# A nanobody against a bacterial GNAT acetyltransferase, round by round

The target is a bacterial N-acetyltransferase of the GNAT superfamily, or possibly one domain of it: MCQIRKCSAADFERVVTLLRQLWPTKSLDQKRLKTVWDRALTNSSQHLICAIDGGDLVGFASMSIKNNLWAEGFLGHVDELIVTENSRGQGIGTALVEHLVGIAEQAGCVRLELDSAFHREEAHGFYESKGFKQRAYMFTRVL

The starting binder is a nanobody (VHH) of 113 residues: DVQLQASGGGSVQAGGSLRLSCVASQNIDAFDKMGWYRQVPGSQRERVALIIKRVSILAGSVEGRFTISRDNAKNSIYLQMNNLKPEDSAVYYCRALGSRVYWGQGTQVTVSS

Modelled complex:
């Protein structure tokens, strides 16, 4: 049986392993990533959730909640969602999304949002099957 | 038509345990998800636990105290509730999502101080 729970400090190293699968070409600075992780664990507006199957960490998702004028309320922004390749097709991704929905509803969020790169067409299909709709472009500027 | 029969509610002192059962009139493998919700008078139903295929999800307020499980042979899901607190008092409902949403009849759980 796979269980979804809040991540703890002890989960960091195993989550990094999943993030390397999510970002296979990104050079990760693990020390900086730990700093970000520790801040997120103690920030009441950030939520880190882990999927555990037989003691193994097989999935990870994260969400940030923000106060938003356009939405006239709180928004939940899904920052990461990853299921290890060997555990896909077992409902883990759906369960991670449903858990985030529960957290967002409890926090009073009026919607969830996320960004997905143009080339991630399978992920787009997954999110659309969970009720997300494509709405807007994301623009970035390096500082 | 699908029917869900919930049972196992009752009265218990704080710190006690109860086990709720929900029996479906069809094979539960056919449902996309099943779960338990609870409601106190004057509030909306809130999600307590879900089971999606092999994955279980618990609400933060019951994590570590409650467990959801399934028995396909009995077409049943269960909610094991340990270390019960007065704030767990509510009517508990079984829910299944198949061709549409199905709800069971409620079973009352009352936890005394």
């Amino acid at each position: 049986m796979c269980q979804i729970r809040k991540c703890s400090a002890a989960d960091f190293e195993r989550v990094v392993t999943l993030l390397r699968q999510l970002w296979p070409t990104k050079s990760l600075d693990q020390k900086r990533l730990k700093t970000v992780w520790d801040r997120a664990l103690t920030n009441s507006s950030q939520h880190l959730i882990c999927a555990i199957d037989g003691g193994d960490l097989v999935g990870f998702a994260s969400m940030s909640i923000k106060n938003n004028l356009w939405a006239e309320g709180f928004l939940g922004h899904v920052d990461e969602l990853i299921v290890t390749e060997n555990s896909r097709g077992q409902g883990i991704g759906t369960a991670l999304v449903e858990h985030l929905v529960g957290i967002a509803e409890q926090a009073g969020c009026v919607r969830l949002e996320l960004d997905s790169a143009f080339h991630r067409e399978e992920a787009h299909g997954f999110y659309e099957s969970k009720g997300f709709k494509q709405r807007a472009y994301m623009f970035t500027r390096v500082l | 038509d699908v029917q869900l029969q919930a049972s196992g509610g009752g009265s218990v002192q704080a710190g006690g345990s109860l086990r709720l059962s929900c029996v479906a009139s069809q094979n539960i493998d056919a449902f996309d998800k099943m779960g338990w919700y609870r409601q106190v008078p004057g509030s909306q139903r809130e999600r307590v636990a879900l089971i999606i295929k092999r994955v279980s999800i618990l609400a933060g307020s019951v994590e570590g105290r409650f467990t959801i499980s399934r028995d396909n042979a009995k077409n049943s899901i269960y909610l094991q509730m340990n270390n019960l607190k007065p704030e767990d008092s509510a009517v508990y409902y079984c829910r299944a999502l198949g061709s549409r949403v199905y709800w069971g009849q409620g079973t009352q759980v009352t936890v005394s101080s």

Residues are numbered sequentially along each chain, not by an antibody scheme. Every structure and every effect on binding described here is computed rather than measured.

The site has two main parts. One is the target's N-terminus, Met1 and the strand from Cys2 to Lys6, with Asp53 on a nearby strand. The other is a target helix bearing Ile92, Thr94, Ala95, Glu98 and His99, preceded by the loop from Gly89 to Gly91.

The starting binder relies mostly on CDR2. Its Arg54 and Ser56 pair backbone to backbone with the target strand, while its Ile52, Val55 and Ile57 rest against the helix. Binder Lys33 in CDR1 and Arg47 in the framework both form salt bridges with target Glu98. Each round alters the incumbent, the best design so far, and is judged against it.

## Round 1: p.Ile57Tyr

Binder Ile57, in CDR2, lies against target Ile4, Ala95 and His99. Replacing it with tyrosine is predicted to diminish binding sharply. The variant has no reliable modelled pose, so its contacts are unknown, but the ring may be too large for the space between strand and helix. The starting design remains the incumbent.

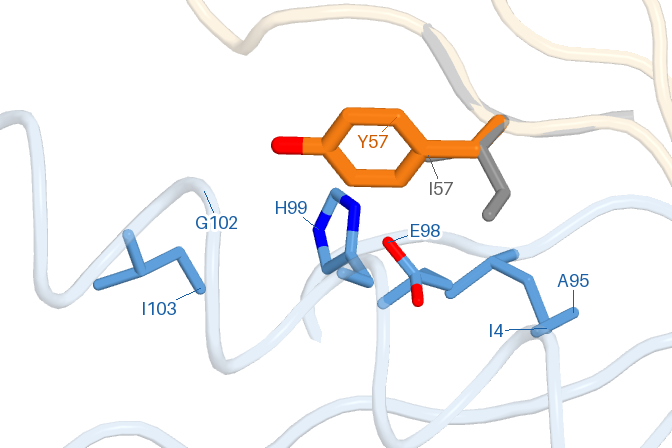
Binder p.Ile57Tyr is overlaid on the earlier design's pose, with the old side chain gray, the new one orange, and target Ile4, Ala95, Glu98, His99, Gly102 and Ile103 blue. In every panel, a dashed line is a polar contact in that particular model; the discussion ignores those that don't recur across predictions.

## Round 2: p.Lys33Leu

Leucine replaces the CDR1 lysine that forms a salt bridge with target Glu98. The substitution is computed to be strongly unfavorable and is dropped. No trustworthy pose emerges. Leucine cannot pair with a carboxylate, so the loss of the positive charge is the likeliest cause.

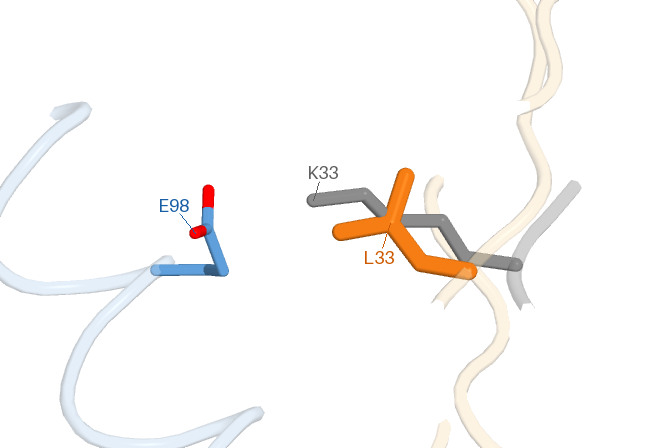
Binder p.Lys33Leu is shown beside target Glu98.

## Round 3: p.Ser56Gly + p.Leu58Val

In CDR2, binder Ser56 pairs through its backbone with target Cys2 and Ile4 and makes a further hydrogen bond to the Cys2 backbone. Binder Leu58 only grazes target His99. Shortening both side chains is predicted to boost binding, and the double variant becomes the incumbent.

Gly56 keeps the backbone pairing without the extra bond, and Val58 remains peripheral. Elsewhere, binder Ile57 now meets target Glu98, and binder Ile68 gains a backbone hydrogen bond to target Gln3. The loop may settle more comfortably, though neither substitution can be credited alone.

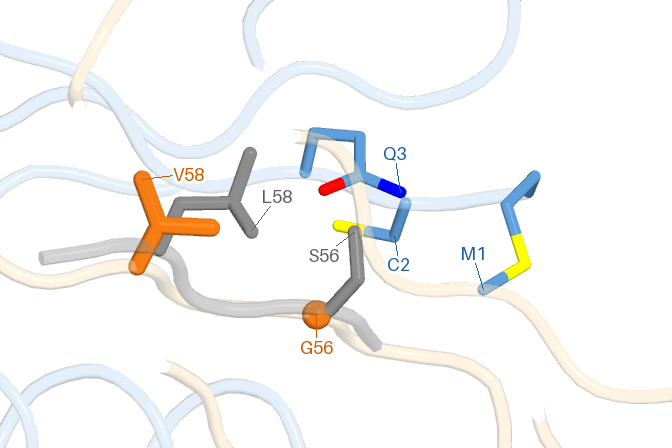
Binder p.Ser56Gly + p.Leu58Val is shown with target Met1, Cys2 and Gln3.

## Round 4: p.Arg54Asn

In the incumbent, binder Arg54 touches target Met1, hydrogen-bonds to Gln90 and pairs with the backbone of Cys2. With asparagine here, predicted binding is essentially unchanged, and arginine stays.

Asn54 retains only the backbone pairing. This suggests that the main chain does most of the work at this position and that the arginine's other contacts add little overall.

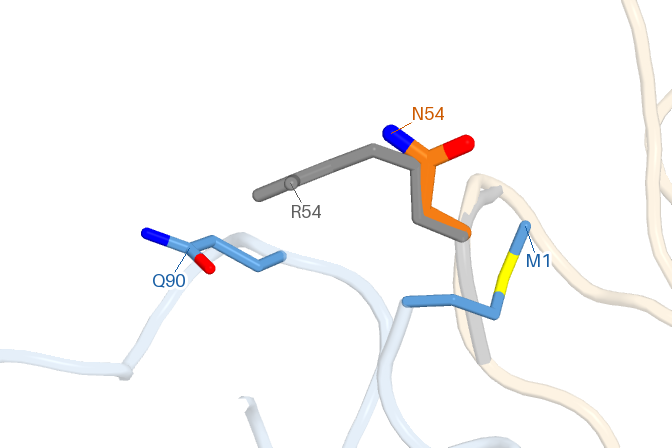
Binder p.Arg54Asn is shown near target Met1 and Gln90.

## Round 5: p.Ile57Ala

Binder Ile57, now touching target Ile4, Glu98 and His99, is cut back to a methyl group. The change is computed to be favorable and is carried forward.

Ala57 still reaches target Ile4 and His99, although binder Arg47 loses its salt bridge with Glu98. The contacts alone do not explain the gain. Taken with the tyrosine result, it suggests a cramped spot that suits a small residue.

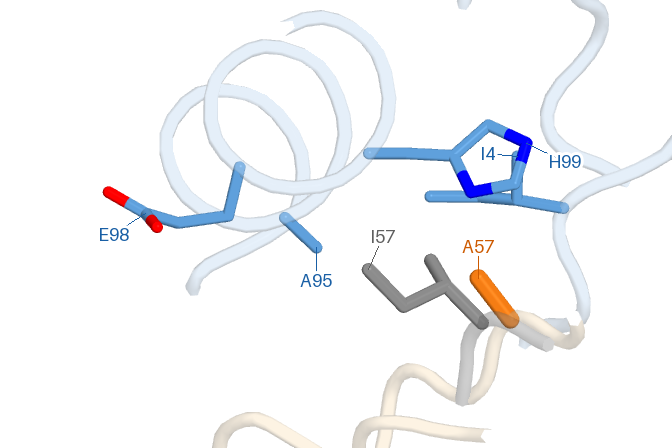
Binder p.Ile57Ala is shown among target Ile4, Ala95, Glu98 and His99.

## Round 6: p.Gly56Asp

Binder Gly56 holds target Cys2 and Ile4 through backbone hydrogen bonds alone. Aspartate in its place is predicted to diminish binding greatly, so the incumbent stands. The variant cannot be placed on the target with confidence. One possibility is that a carboxylate beside the paired strands sheds water without finding a compensating partner.

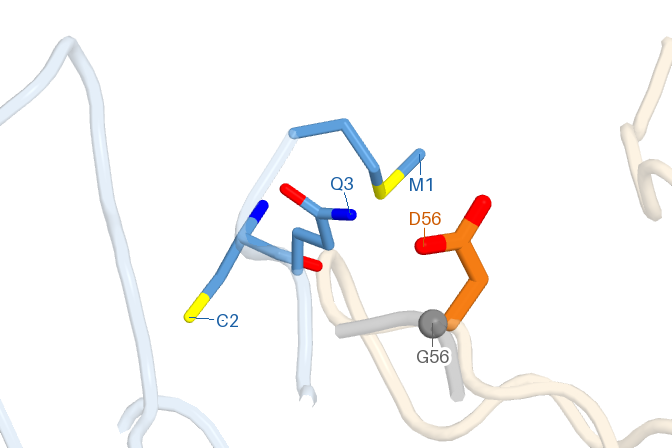
Binder p.Gly56Asp is shown alongside target Met1, Cys2 and Gln3.

## Round 7: p.Lys53Asp

Binder Lys53 reaches from CDR2 to the target loop, hydrogen-bonding to the backbone of Gly89 and leaning on Gln90. Exchanging it for aspartate is computed to be highly unfavorable, and lysine is retained.

The aspartate still touches target Gln90 and now bonds to the backbone of Gly91. One hydrogen bond need not be worth another: the shorter reach or the reversed charge probably suits this loop poorly.

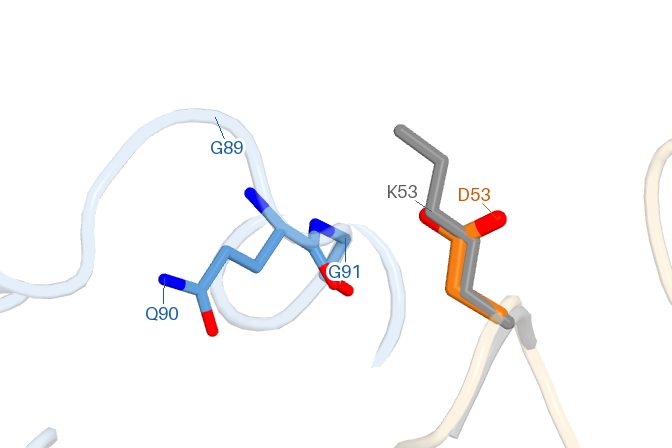
Binder p.Lys53Asp is shown at target Gly89, Gln90 and Gly91.

## Round 8: p.Leu50Tyr + p.Ile52Leu

Both CDR2 residues face the helix, with binder Leu50 against target Glu98 and binder Ile52 against Thr94, Ala95 and Glu98. Together the substitutions are predicted to diminish binding severely, and neither is kept.

There is no dependable pose to inspect. The tyrosine hydroxyl might be hard to accommodate, or leucine's different branching might spoil the fit at 52. This round cannot separate the two.

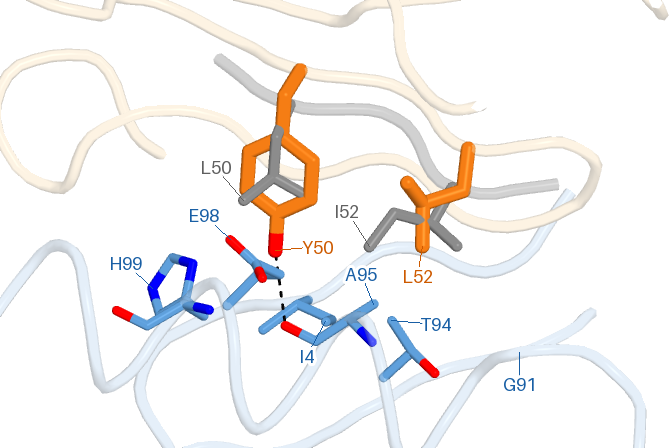
Binder p.Leu50Tyr + p.Ile52Leu is shown with target Ile4, Gly91, Thr94, Ala95, Glu98 and His99.

## Round 9: p.Leu50Phe

Binder Leu50, whose only target partner is Glu98, becomes phenylalanine. This is predicted to boost binding, and Phe50 joins the incumbent.

The ring spreads over target Ala95, Glu98 and His99, and binder Arg47 regains its salt bridge with Glu98. Broader nonpolar coverage of the helix is a plausible reason. An aromatic ring at 50 is therefore unlikely, in itself, to explain round 8.

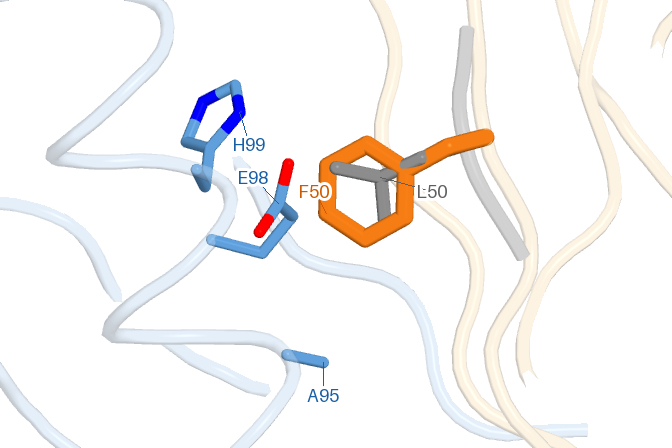
Binder p.Leu50Phe is shown against target Ala95, Glu98 and His99.

## Round 10: p.Ile52Arg

Arginine takes the place of binder Ile52, which sits on target Thr94, Ala95 and Glu98. The result is computed to be very unfavorable, leaving the incumbent as it is.

No convincing pose is found. Although target Glu98 offers a negative charge nearby, a long, charged side chain probably cannot reproduce isoleucine's compact hydrophobic fit.

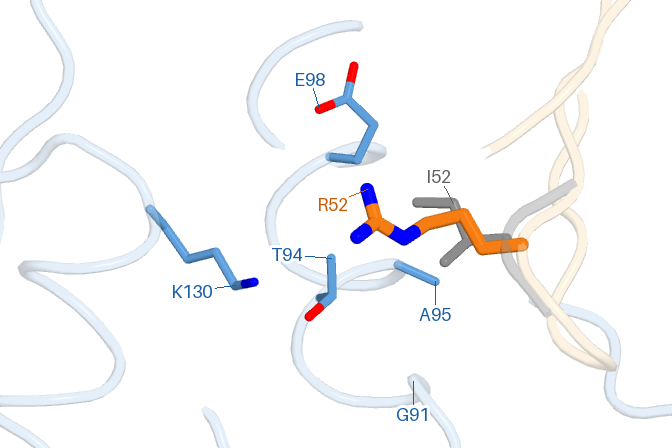
Binder p.Ile52Arg is overlaid on the earlier design's pose, with target Gly91, Thr94, Ala95, Glu98 and Lys130.

## Round 11: p.Phe50Glu

Binder Phe50 covers target Ala95, Glu98 and His99. Glutamate here is predicted to diminish binding by a wide margin, so phenylalanine stays.

Glu50 makes only glancing contact with target Glu98 and His99, and binder Arg47 switches its salt bridge from target Glu98 to Glu105. The likely costs are lost packing and repulsion between neighbouring carboxylates.

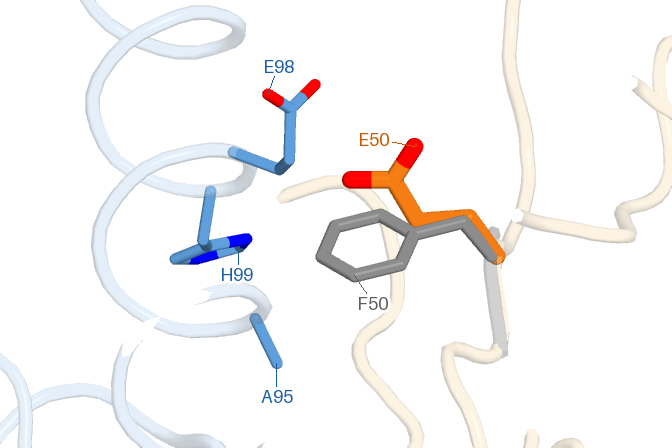
Binder p.Phe50Glu is shown facing target Ala95, Glu98 and His99.

## Round 12: p.Gly56Trp

Binder Gly56, paired with the backbone of target Cys2 and Ile4, receives the largest side chain available. Tryptophan is computed to be favorable and enters the incumbent.

Trp56 preserves the pairing and adds packing against target Met1 and Gln3. Binder Arg54 gains a salt bridge with target Asp53, while binder Ile68 loses its bond to Gln3. The indole probably helps by covering strand surface that glycine leaves bare and that a short, charged aspartate would suit poorly.

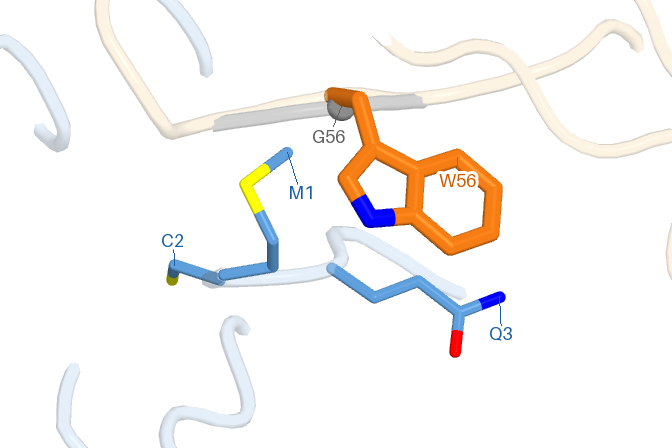
Binder p.Gly56Trp is shown beside target Met1, Cys2 and Gln3.

## Round 13: p.Trp56Ser

Binder Trp56, which lies on target Met1 and Gln3 and pairs with Cys2 and Ile4, reverts to the original serine. The reversion is predicted to diminish binding, and tryptophan is kept.

Ser56 maintains the backbone bonds but none of the packing, and binder Arg54 loses touch with target Met1. This supports the idea that the indole's surface contributes beyond the strand pairing.

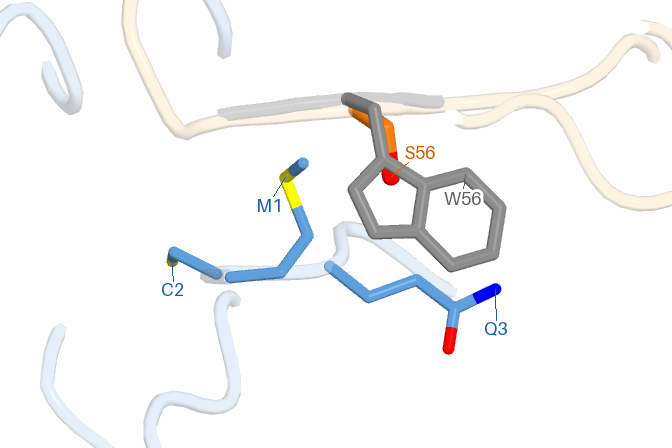
Binder p.Trp56Ser is shown with target Met1, Cys2 and Gln3.

## Round 14: p.Val55Gln

Binder Val55, in CDR2, nestles among target Cys2, Ile4, Ile92 and Ala95. Glutamine at this position is computed to be strongly unfavorable and is not adopted.

Gln55 touches target Cys2, Gly91, Ile92 and Ala95 and hydrogen-bonds to the backbone of Gln90. Meanwhile, binder Ile52 loses contact with target Thr94 and Ala95. The longer, polar side chain seems to fit this nonpolar hollow badly and to dislodge its neighbour.

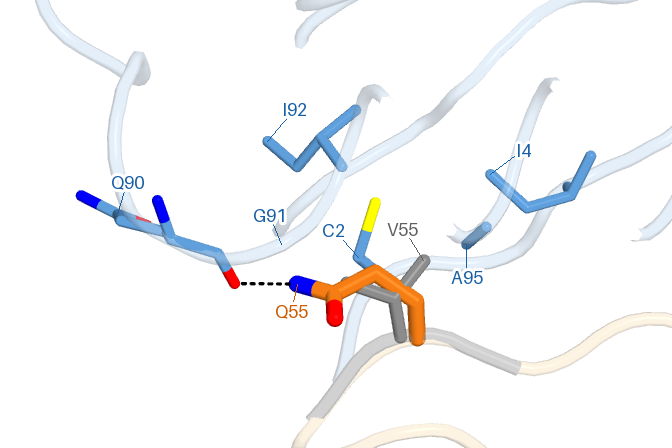
Binder p.Val55Gln is shown among target Cys2, Ile4, Gln90, Gly91, Ile92 and Ala95.

## Round 15: p.Val55Ala

The same valine, in contact with target Cys2, Ile4, Ile92 and Ala95, is trimmed to alanine. The effect is computed to be roughly neutral, and the incumbent keeps valine.

Ala55 touches only target Ile92. However, binder Lys53 now meets target Gly91, and binder Arg54 trades its contact with target Met1 for packing and a backbone hydrogen bond with Gln90. A small shift of the loop may offset the lost packing.

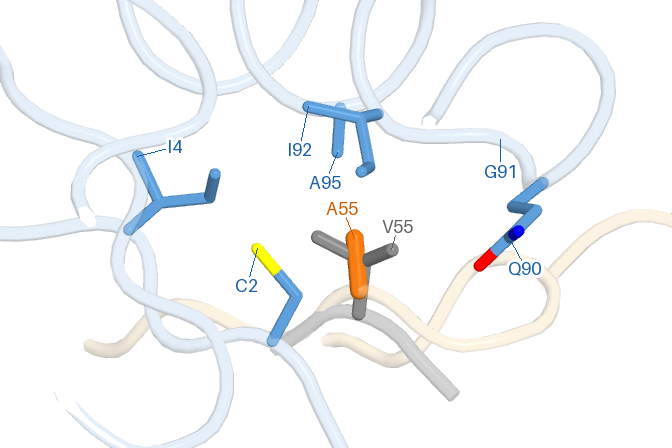
Binder p.Val55Ala is shown among target Cys2, Ile4, Gln90, Gly91, Ile92 and Ala95.

## Round 16: p.Ala57Val

Binder Ala57, resting on target Ile4 and His99, grows to valine. The substitution is predicted to diminish binding, so alanine remains.

Val57 has the same partners, but target Glu98 loses both its salt bridge with binder Arg47 and its packing with binder Ile52. Extra bulk may nudge the binder off the helix, consistent with alanine also faring better than isoleucine, and isoleucine better than tyrosine.

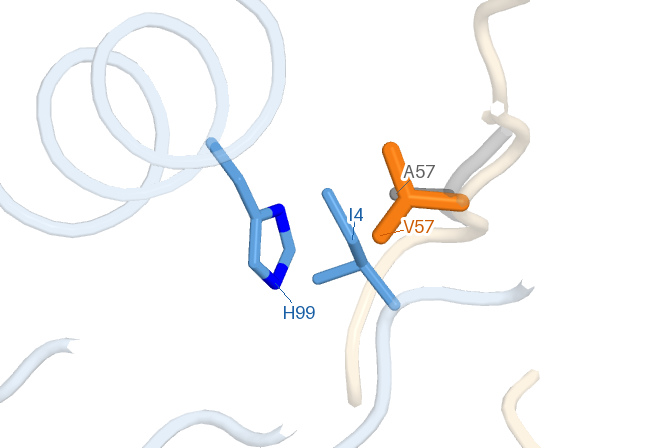
Binder p.Ala57Val is shown next to target Ile4 and His99.

## The final design

The best design is the incumbent from round 12, which carries p.Leu50Phe + p.Ser56Trp + p.Ile57Ala + p.Leu58Val relative to the start. It is predicted to bind far better than the starting nanobody, and its interface is modelled with confidence.

Its sequence is: DVQLQASGGGSVQAGGSLRLSCVASQNIDAFDKMGWYRQVPGSQRERVAFIIKRVWAVAGSVEGRFTISRDNAKNSIYLQMNNLKPEDSAVYYCRALGSRVYWGQGTQVTVSS

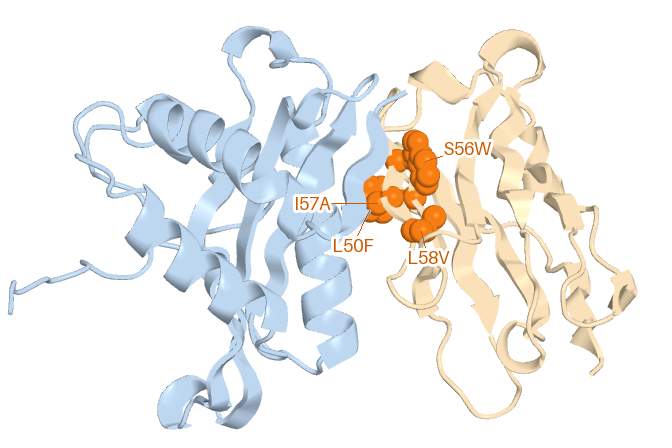
The whole final complex is shown with the target pale blue, the binder pale orange and the side chains that differ from the start as orange spheres.

## What this target wants from a binder

Along the target's N-terminal strand, the predictions favor backbone pairing from binder positions 54 and 56 to Cys2 and Ile4. Arginine and asparagine serve about equally at 54. At 56, tryptophan lying over target Met1 and Gln3 does better than glycine or serine.

On the helix, they favor positive charge around target Glu98, supplied by binder Lys33 and Arg47, beside well-fitted nonpolar side chains. That means phenylalanine at binder position 50, isoleucine at 52, valine or alanine at 55, and alanine at 57. Binder Lys53 is much preferred to aspartate, even though it shows no direct contact in the final model. The separate value of binder Val58 is untested.

The predictions argue against removing the charge at binder position 33, placing acids at 50, 53 or 56, putting long polar side chains at 52 or 55, and adding bulk at 57. Large rings are favored at 50 and 56, where they appear to have room, while the positions tucked between strand and helix are best kept small.